# Residue-level notes on a nanobody interface with an SCP2 sterol-binding domain-containing protein

## The two chains and the starting site

The target was an SCP2 sterol-binding domain-containing protein from a Pseudomonadota bacterium; the sequence used may be one domain of it. SCP2 domains are known as lipid-binding folds. The binder was a nanobody of 120 residues. Both chains are numbered sequentially, so binder positions do not follow an antibody numbering scheme.

Target sequence: MAERPKPPADITPDDFYLKWLPEQAAAAPDQAAKLKGINAVIQIVLTGEGGGEYYMTIEDGKFSTAKGKAASPKLTITQSVPDWRAINAGTLNPQMAFMSGKLKISGDMSLAMKLGSIMGG

Starting binder sequence: QVQLQESGGGLVQAGGSLRLSCAASGSSISSYIMGWYRQAPGKEREQVAGINSEGLTYYADSVKGRFTISRDNDTVYLQMNSLKPEDTAVYYCAARENSPFYSASDKIYWGQGTQVTVSS

The predicted pose of the binder on its target:
């Protein structure tokens, strides 16, 4: 069985959201099938040094990303760059991060739970 | 499937050290993401350290610089130095299947816990 590839441990937020993540979505047709029926804009806010704002757009299984602030996101996820790296590396449990306030989620919580189940995070 | 057993807990004076061990059986954990968690009476369980299969680590701010997580095949360690009374808790080892991203549906295997008590 082939495991899904992981991003480089030192990947920048720009490279991750604007390059790596769209490339993985395009290479994973089973992920595209799981996104069918979802129409949403998800705002990502990464705080601290090296951070930034990004948004992901899902249009009935079609996935795209952009830098900046979306006008009306259904969901906003906020975390620090170090916490974001630890979650990506798997070393920080995101449920524990949410309970402790390190990972902040606002907006459509049922969408957040659905995306967590689909996107692995 | 995966069975985890902690050891090394006990009573220690403030400023002292303890080394916790977590032995795995049933299945290999070499590809798993491992963590140490703690729970004091009346409080929520919190993660104090994590280590992935490639050796990258996470530490909670409250223990950074004092605790070190490490791994050796099917054993995970937590070296605890400069212990404080606020470190008193039951410490749990946990294993999670390696995934490029966390999923809410991922199975987490928990140990039974080992008591650490730090006296002033």
């Amino acid at each position: 069985m082939a495991e899904r590839p992981k991003p480089p441990a030192d990947i920048t937020p720009d490279d991750f959201y604007l390059k790596w993540l769209p490339e993985q979505a395009a290479a994973a047709p089973d992920q595209a099938a799981k996104l069918k029926g979802i129409n949403a804009v998800i705002q990502i806010v990464l705080t601290g040094e090296g951070g930034g704002e990004y948004y992901m757009t899902i249009e009935d299984g079609k996935f795209s990303t952009a830098k900046g602030k979306a006008a009306s996101p259904k969901l906003t996820i906020t975390q620090s760059v170090p916490d974001w790296r630890a979650i990506n590396a798997g070393t920080l449990n995101p449920q524990m991060a949410f309970m402790s306030g390190k990972l902040k989620i606002s907006g459509d919580m049922s969408l957040a739970m659905k995306l967590g189940s689909i996107m692995g995070g | 499937q995966v069975q985890l057993q902690e050891s090394g807990g006990g009573l220690v004076q403030a400023g002292g050290s303890l080394r916790l061990s977590c032995a795995a059986s049933g299945s290999s954990i070499s590809s798993y993401i491992m963590g140490w968690y703690r729970q004091a009476p009346g409080k929520e369980r919190e993660q104090v350290a994590g280590i992935n299969s490639e050796g990258l680590t996470y530490y909670a701010d409250s223990v950074k610089g004092r605790f070190t997580i490490s791994r050796d095949n099917d054993t995970v360690y937590l070296q605890m130095n400069s212990l404080k009374p606020e470190d008193t808790a039951v410490y749990y080892c946990a294993a999670r299947e390696n995934s490029p991203f966390y999923s809410a549906s991922d199975k987490i295997y928990w140990g039974q816990g080992t008591q650490v008590t730090v006296s002033s």

Structures and binding effects alike were computed, not measured.

In the starting model, the binder's CDR1 and CDR2 met a target stretch running from A86 to N93. I33 (CDR1) packed against target G90, N52 (CDR2) hydrogen-bonded to the backbone of A89 and packed on T91, and Y58 (CDR2) lay on A86, T91 and L92. Two framework residues helped: Y37 hydrogen-bonded to N93 and packed on M96, while Q47 bonded to the backbone of T91 and N93 and packed on L92. In CDR3, R96 hydrogen-bonded to the backbone of G90. Further along that loop, F101 packed on F16, Y102 on P94 and S103 on G120, and the backbone of Y102 paired with that of G120 and G121.

Each mutant below was built on the incumbent, meaning the best design so far.

## The middle of CDR3

The first mutant carried F101M, in the middle of CDR3. Predicted binding to the target after F101M was unchanged, tentatively. F101 had packed on target F16; M101 packed on M119 instead. One nonpolar contact replaced another, which may be why little changed. The incumbent kept F101.

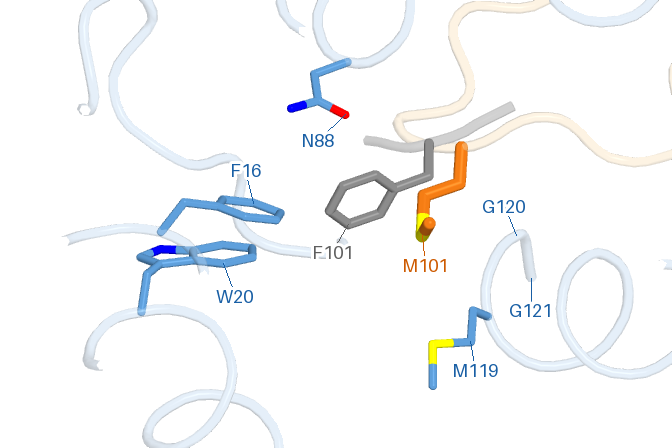
Close-up of F101M, with the old side chain in gray, the new one in orange and target residues including F16, W20 and M119 in blue. Throughout, dashed lines are the polar contacts of just the one model drawn; only those that persist from model to model count as bonds in the text.

The next mutant paired neighboring edits, Y102F + S103W. Placed in the incumbent, they favorably shifted predicted binding to the target. Y102 gave up its packing on P94 and its backbone pairing with G120 and G121, and F102 packed on I77 and L103. S103 had touched only G120, whereas W103 covered L115, G116 and M119. The binder also shifted its pose, and Y37 gained packing on N93. Broader nonpolar contact probably helped, but the two edits were not separated. Both were carried forward.

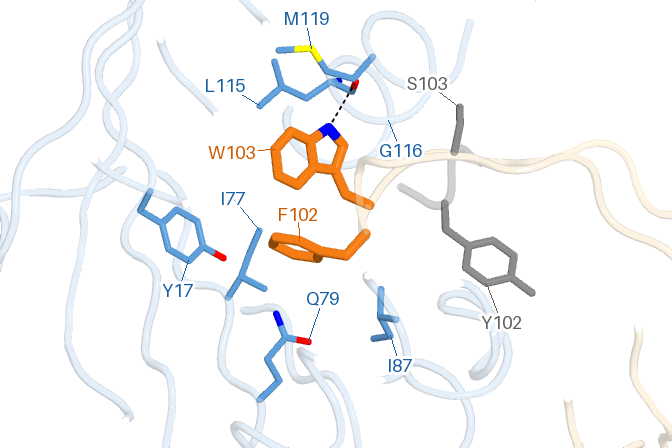
Close-up of Y102F + S103W, the old binder laid onto the new pose, with target residues including I77, L115, G116 and M119.

P100E came next, placing an acid just before F101. The predicted affinity of the P100E mutant, set against the incumbent, came out even. P100 had made only slight contact with target R4 and N88, and E100 made equally slight contact with R4 and Q31. As the pose shifted, F101 gained Q24, F102 exchanged L103 for L21, and W103 exchanged L115 and G116 for I118. These gains and losses may roughly have cancelled. P100 stayed.

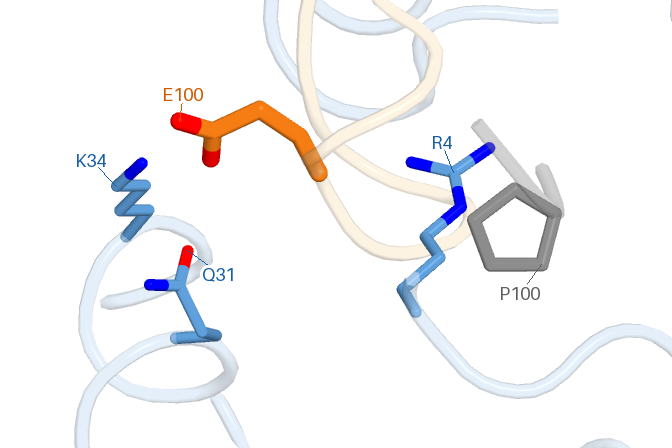
Close-up of P100E, the old binder laid onto the new pose, with target residues R4, Q31 and K34.

## The two arms of CDR3

S105L lies in the later arm of CDR3. After S105L, the binder was predicted to bind more loosely. S105 had brushed G116 and G120, while L105 packed on Q95. Elsewhere P100 gained W20 and Q47 lost M96. The contacts do not explain this decline, since the new side chain touched more of the target than the old one. S105 was kept.

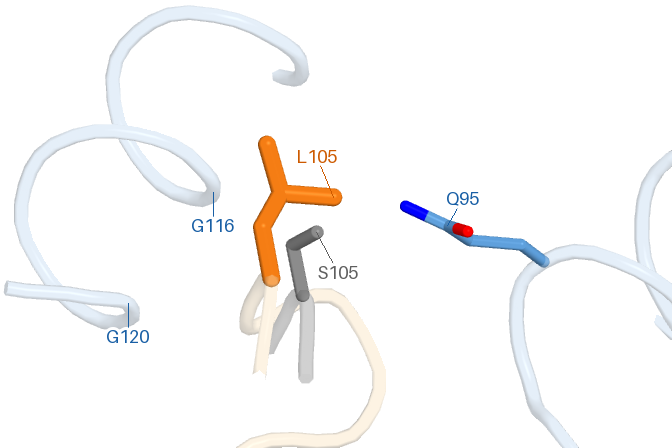
Close-up of S105L, with target residues Q95, G116 and G120.

R96D changed the first arm of CDR3. Carrying R96D, the complex with the target appeared far less stable than the incumbent in the prediction. R96 had hydrogen-bonded to the backbone of G90 and packed on N93; for D96, no placement could be trusted. Aspartate is shorter and carries the opposite charge, so it probably could not replace the arginine. R96 stayed.

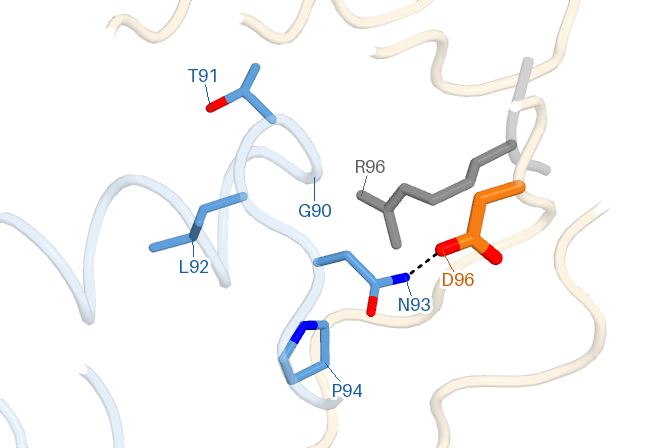
Close-up of R96D, with target residues G90, T91, L92, N93 and P94.

The next mutant spread three edits along the loop, S99P + F101M + S105L. Its predicted engagement with the target likely intensified. S99 had only grazed R4, but P99 packed on K6. F101 had packed on R4, L21 and M119, of which M101 kept M119. L105 packed on Q95, and its backbone paired with that of G116, a link not seen when S105L was tried alone. P100 gained P94, F102 exchanged L103 for M56, W103 gained L75, and N98 lost K6. Added nonpolar contact may have contributed, but no single edit can take the credit. All three were carried forward.

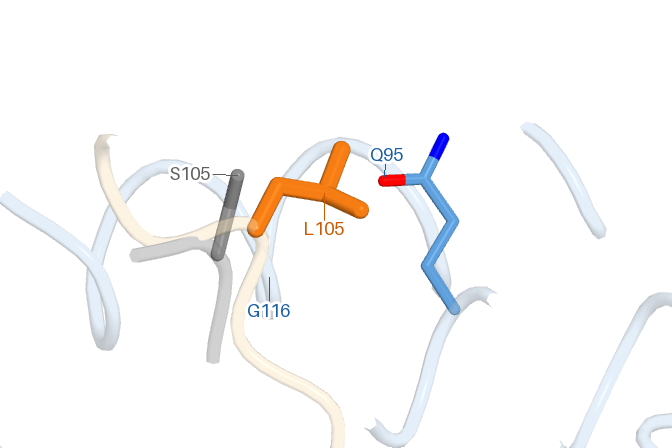
Close-up of S105L from the triple mutant, with target residues Q95 and G116.

## CDR1, CDR2 and the CDR3 proline

I33L + Y58F made two conservative edits, one in CDR1 and one in CDR2. Predicted binding to the target after this pair was greatly reduced, tentatively. I33 had packed on G90, and Y58 on T91 and L92; neither replacement could be placed reliably. The old contacts do not show why such modest changes should cost so much, or which of them mattered. The incumbent kept I33 and Y58.

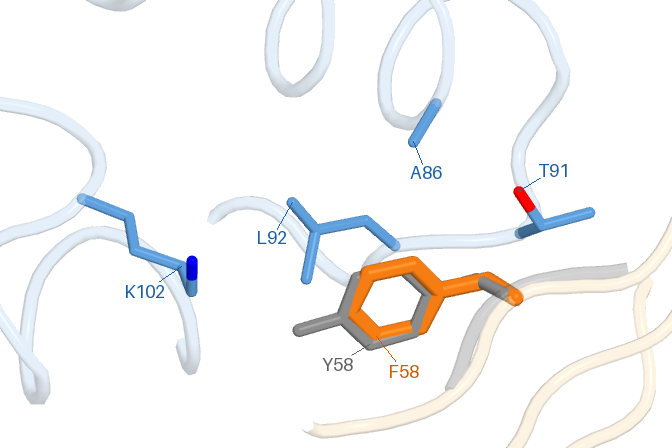
Close-up of Y58F, the variant laid onto the earlier design's pose, with target residues A86, T91, L92 and K102.

P100E was then tried again, now beside P99, M101 and L105. Placed in this incumbent, it unfavorably shifted predicted binding to the target, by a large margin. P100 now packed on I87 and P94, and E100 traded that for a salt bridge with K34. The pose moved: F102 gained packing on F63 and backbone hydrogen bonds to S117 and I118, but P99 lost K6, M101 lost M119 and W103 lost L75. The new charge pair probably did not repay the lost nonpolar packing. P100 stayed.

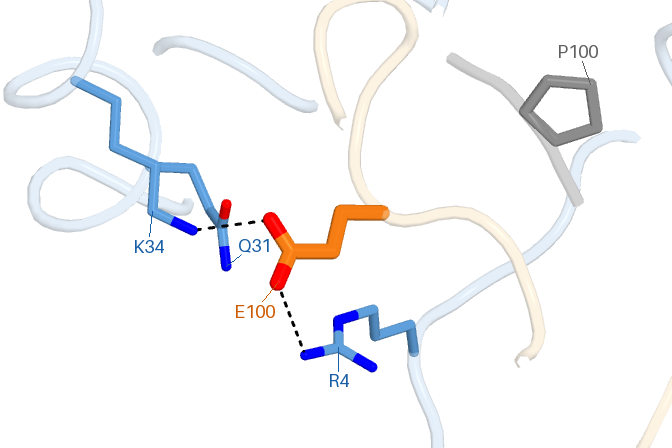
Close-up of P100E in the later incumbent, the old binder laid onto the new pose, with target residues R4, Q31 and K34.

N52T + Y58V altered two CDR2 residues. The predicted affinity of this mutant, set against the incumbent, came out far behind. N52 had hydrogen-bonded to the backbone of A89 and packed on T91, while Y58 had covered T91 and L92. Neither T52 nor V58 had a dependable position. Threonine is shorter than asparagine and valine has no aromatic ring, so either loss could have contributed. N52 and Y58 were retained.

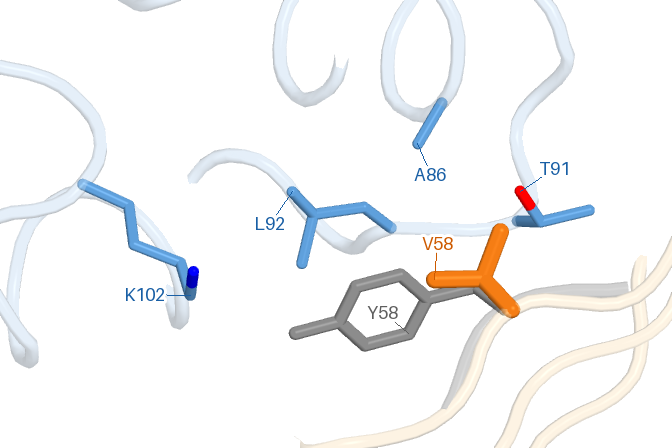
Close-up of Y58V, the variant laid onto the earlier design's pose, with target residues A86, T91, L92 and K102.

## The end of CDR3 and its neighbors

I108E put an acid near the end of CDR3. After I108E, the binder was predicted to bind more tightly. I108 had made only marginal contact with target N93, whereas E108 hydrogen-bonded to it. L105 gained P94 but lost its backbone pairing with G116, and W110 lost M96. A polar side chain probably suits polar N93 better than isoleucine does. E108 was carried forward.

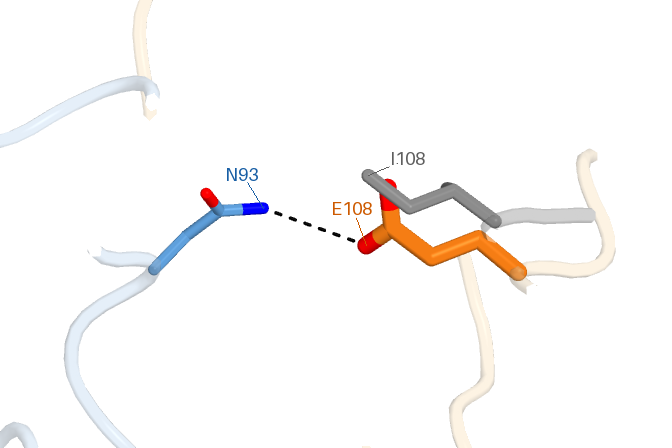
Close-up of I108E, with target residue N93.

S31E + F102N + L105I touched CDR1 and two CDR3 positions. Carrying these edits, the complex with the target appeared less stable than the incumbent in the prediction. Position 31 had no steady target contact before or after. F102 had packed on L21, M56 and M119, while N102 only skimmed I87, P94 and M119. I105 kept L105's packing on P94 and Q95. W103 gained G116, but P100 lost I87, and M101 and A104 both lost M119. Losing a large aromatic side chain at 102 fits the decline, though the edits were not separated. None was kept.

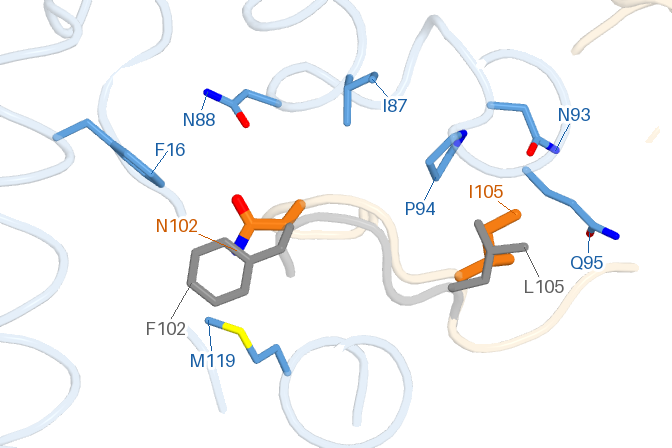
Close-up of F102N + L105I, with target residues including I87, P94, Q95 and M119.

I33N returned to CDR1 with a polar side chain. The predicted engagement of the I33N mutant with the target likely intensified. N33 packed on G90, just as I33 had. R96 gained packing on N93 and W110 on M96, while P100 lost P94 and W103 lost both I77 and a hydrogen bond to the backbone of A112. With the contact at position 33 unchanged, the reason remains open. N33 was carried forward.

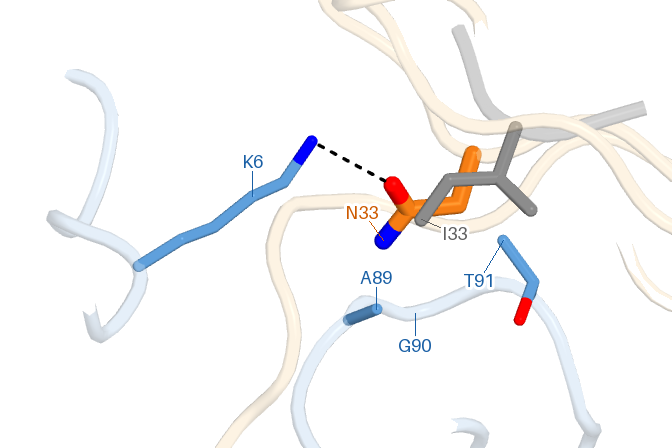
Close-up of I33N, with target residues K6, A89, G90 and T91.

## CDR3 against the target's C-terminal stretch, and CDR2 again

W103S restored the serine of the starting design at this position. Predicted binding to the target after W103S was improved, tentatively. W103 had packed on M56, F63 and L115. S103 instead used its backbone to hydrogen-bond with G116 and S117. The pose shifted, P99 gained packing on S117, and the backbones of P100 and M101 bonded to S117 and Q31; E44 lost M99. The smaller side chain may have let the loop backbone come closer. S103 was carried forward.

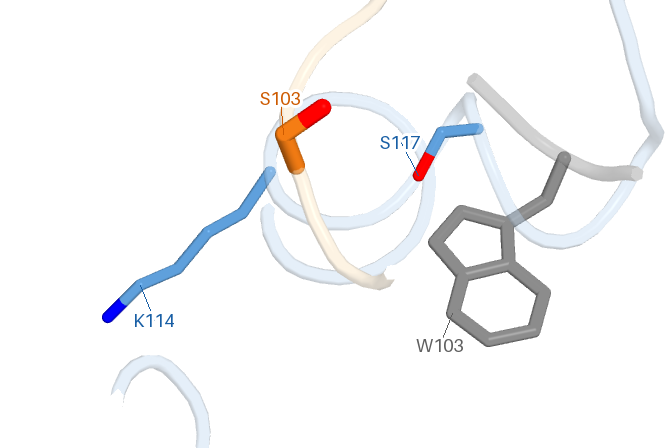
Close-up of W103S, the old binder laid onto the new pose, with target residues K114 and S117.

Y58H tested another ring in CDR2. Placed in the incumbent, Y58H left predicted binding to the target where it was. H58 kept Y58's packing on T91 and L92 and added A86, while F102 lost A32. Histidine is also aromatic, which may be why it substituted adequately. Y58 remained.

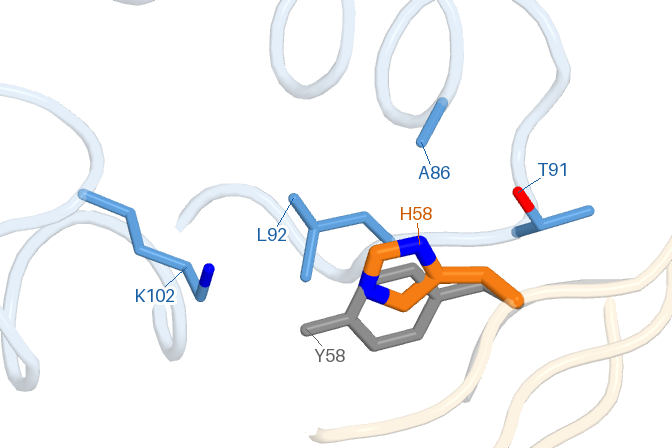
Close-up of Y58H, with target residues A86, T91, L92 and K102.

N52L + Y58S + P100L changed two CDR2 residues and the CDR3 proline. The predicted affinity of this mutant, set against the incumbent, came out far behind. N52 had bonded to the backbone of A89 and packed on T91, Y58 had packed on T91 and L92, and the backbone of P100 had bonded to S117. None of the replacements could be positioned with confidence. Leucine's side chain cannot hydrogen-bond as asparagine's does, which may be part of the cost, but the edits were not separated. All three were dropped.

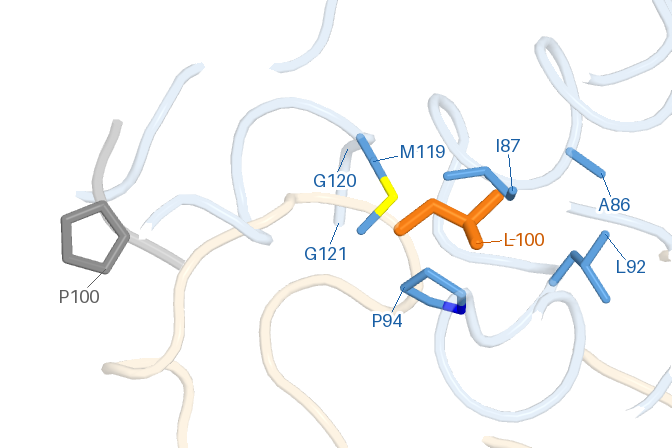
Close-up of P100L, the variant laid onto the earlier design's pose, with target residues including I87, P94, M119 and G120.

N33I + M101F + F102R combined one CDR1 edit with two in CDR3. After these edits, the binder was predicted to bind far more loosely. I33 still packed on G90. M101 had packed on Q24, A25 and Q31, with a backbone bond to Q31; F101 moved to F16 and G120 and paired its backbone with G120 and G121. F102 had packed on A25, Q31, A32, L35 and F63, with a backbone bond to S117; R102 kept only a backbone pairing, with G121. In the shifted pose E54 gained a salt bridge with K6 and Y58 gained A86, but P99 and P100 lost S117 and S103 lost G116. A charged arginine probably replaces phenylalanine's nonpolar packing poorly, though the edits came together. None was kept.

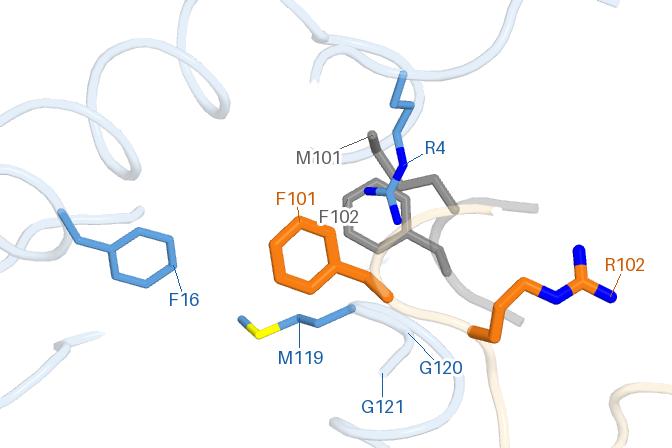
Close-up of M101F + F102R, the old binder laid onto the new pose, with target residues including F16, M119, G120 and G121.

## The final design

The best design overall was the incumbent that had gained W103S. Relative to the start it carried I33N, S99P, F101M, Y102F, S105L and I108E, with serine again at 103. It was predicted to bind far better than the starting design.

Final binder sequence: QVQLQESGGGLVQAGGSLRLSCAASGSSISSYNMGWYRQAPGKEREQVAGINSEGLTYYADSVKGRFTISRDNDTVYLQMNSLKPEDTAVYYCAARENPPMFSALDKEYWGQGTQVTVSS

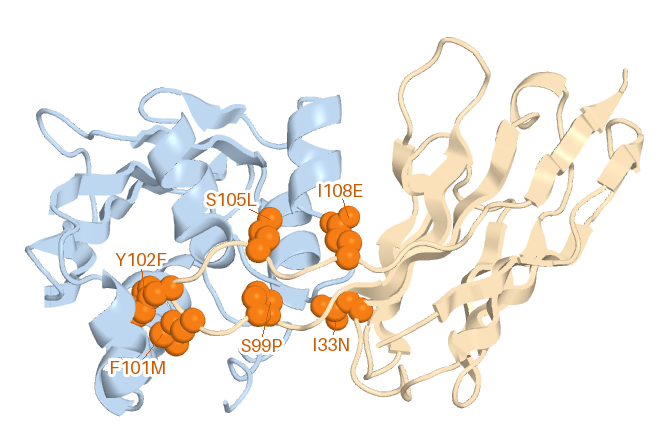
The whole final complex, with the target in pale blue, the binder in pale orange and the side chains that differ from the start as orange spheres.

## What this target wants from a binder

Along the target's A89 to N93 stretch, the predictions favor polar side chains that can hydrogen-bond, backed by an aromatic ring. R96 is the clearest case, because R96D alone was predicted to be very costly. E108 suits N93, and N33 was favored over isoleucine beside G90, for reasons the contacts leave open. N52 looks worth keeping, though it was only ever changed together with Y58. At 58, histidine matched tyrosine; phenylalanine, valine and serine all appeared in much weaker mutants, but always with other edits. Y37 and Q47 also contact this stretch and were never varied.

In the middle of CDR3, the predictions favor a large nonpolar ring at 102, set among A25, A32, L35 and F63. Asparagine and arginine there both accompanied losses, again in combinations. Proline at 100 is the safer choice: glutamate was neutral early but very costly once the loop had changed. Methionine at 101 was neutral alone and part of a favorable trio. A small serine at 103 was favored over tryptophan in the later loop, where backbone bonds reach G116 and S117, although tryptophan had earlier arrived with a gain.

Context matters most at 105, where leucine was unfavorable alone but belonged to the favorable trio with P99 and M101. What to avoid, on these predictions, is reversing the charge at 96, putting an acid at 100 in the final loop, and assuming that an edit judged in one version of CDR3 will behave the same in another.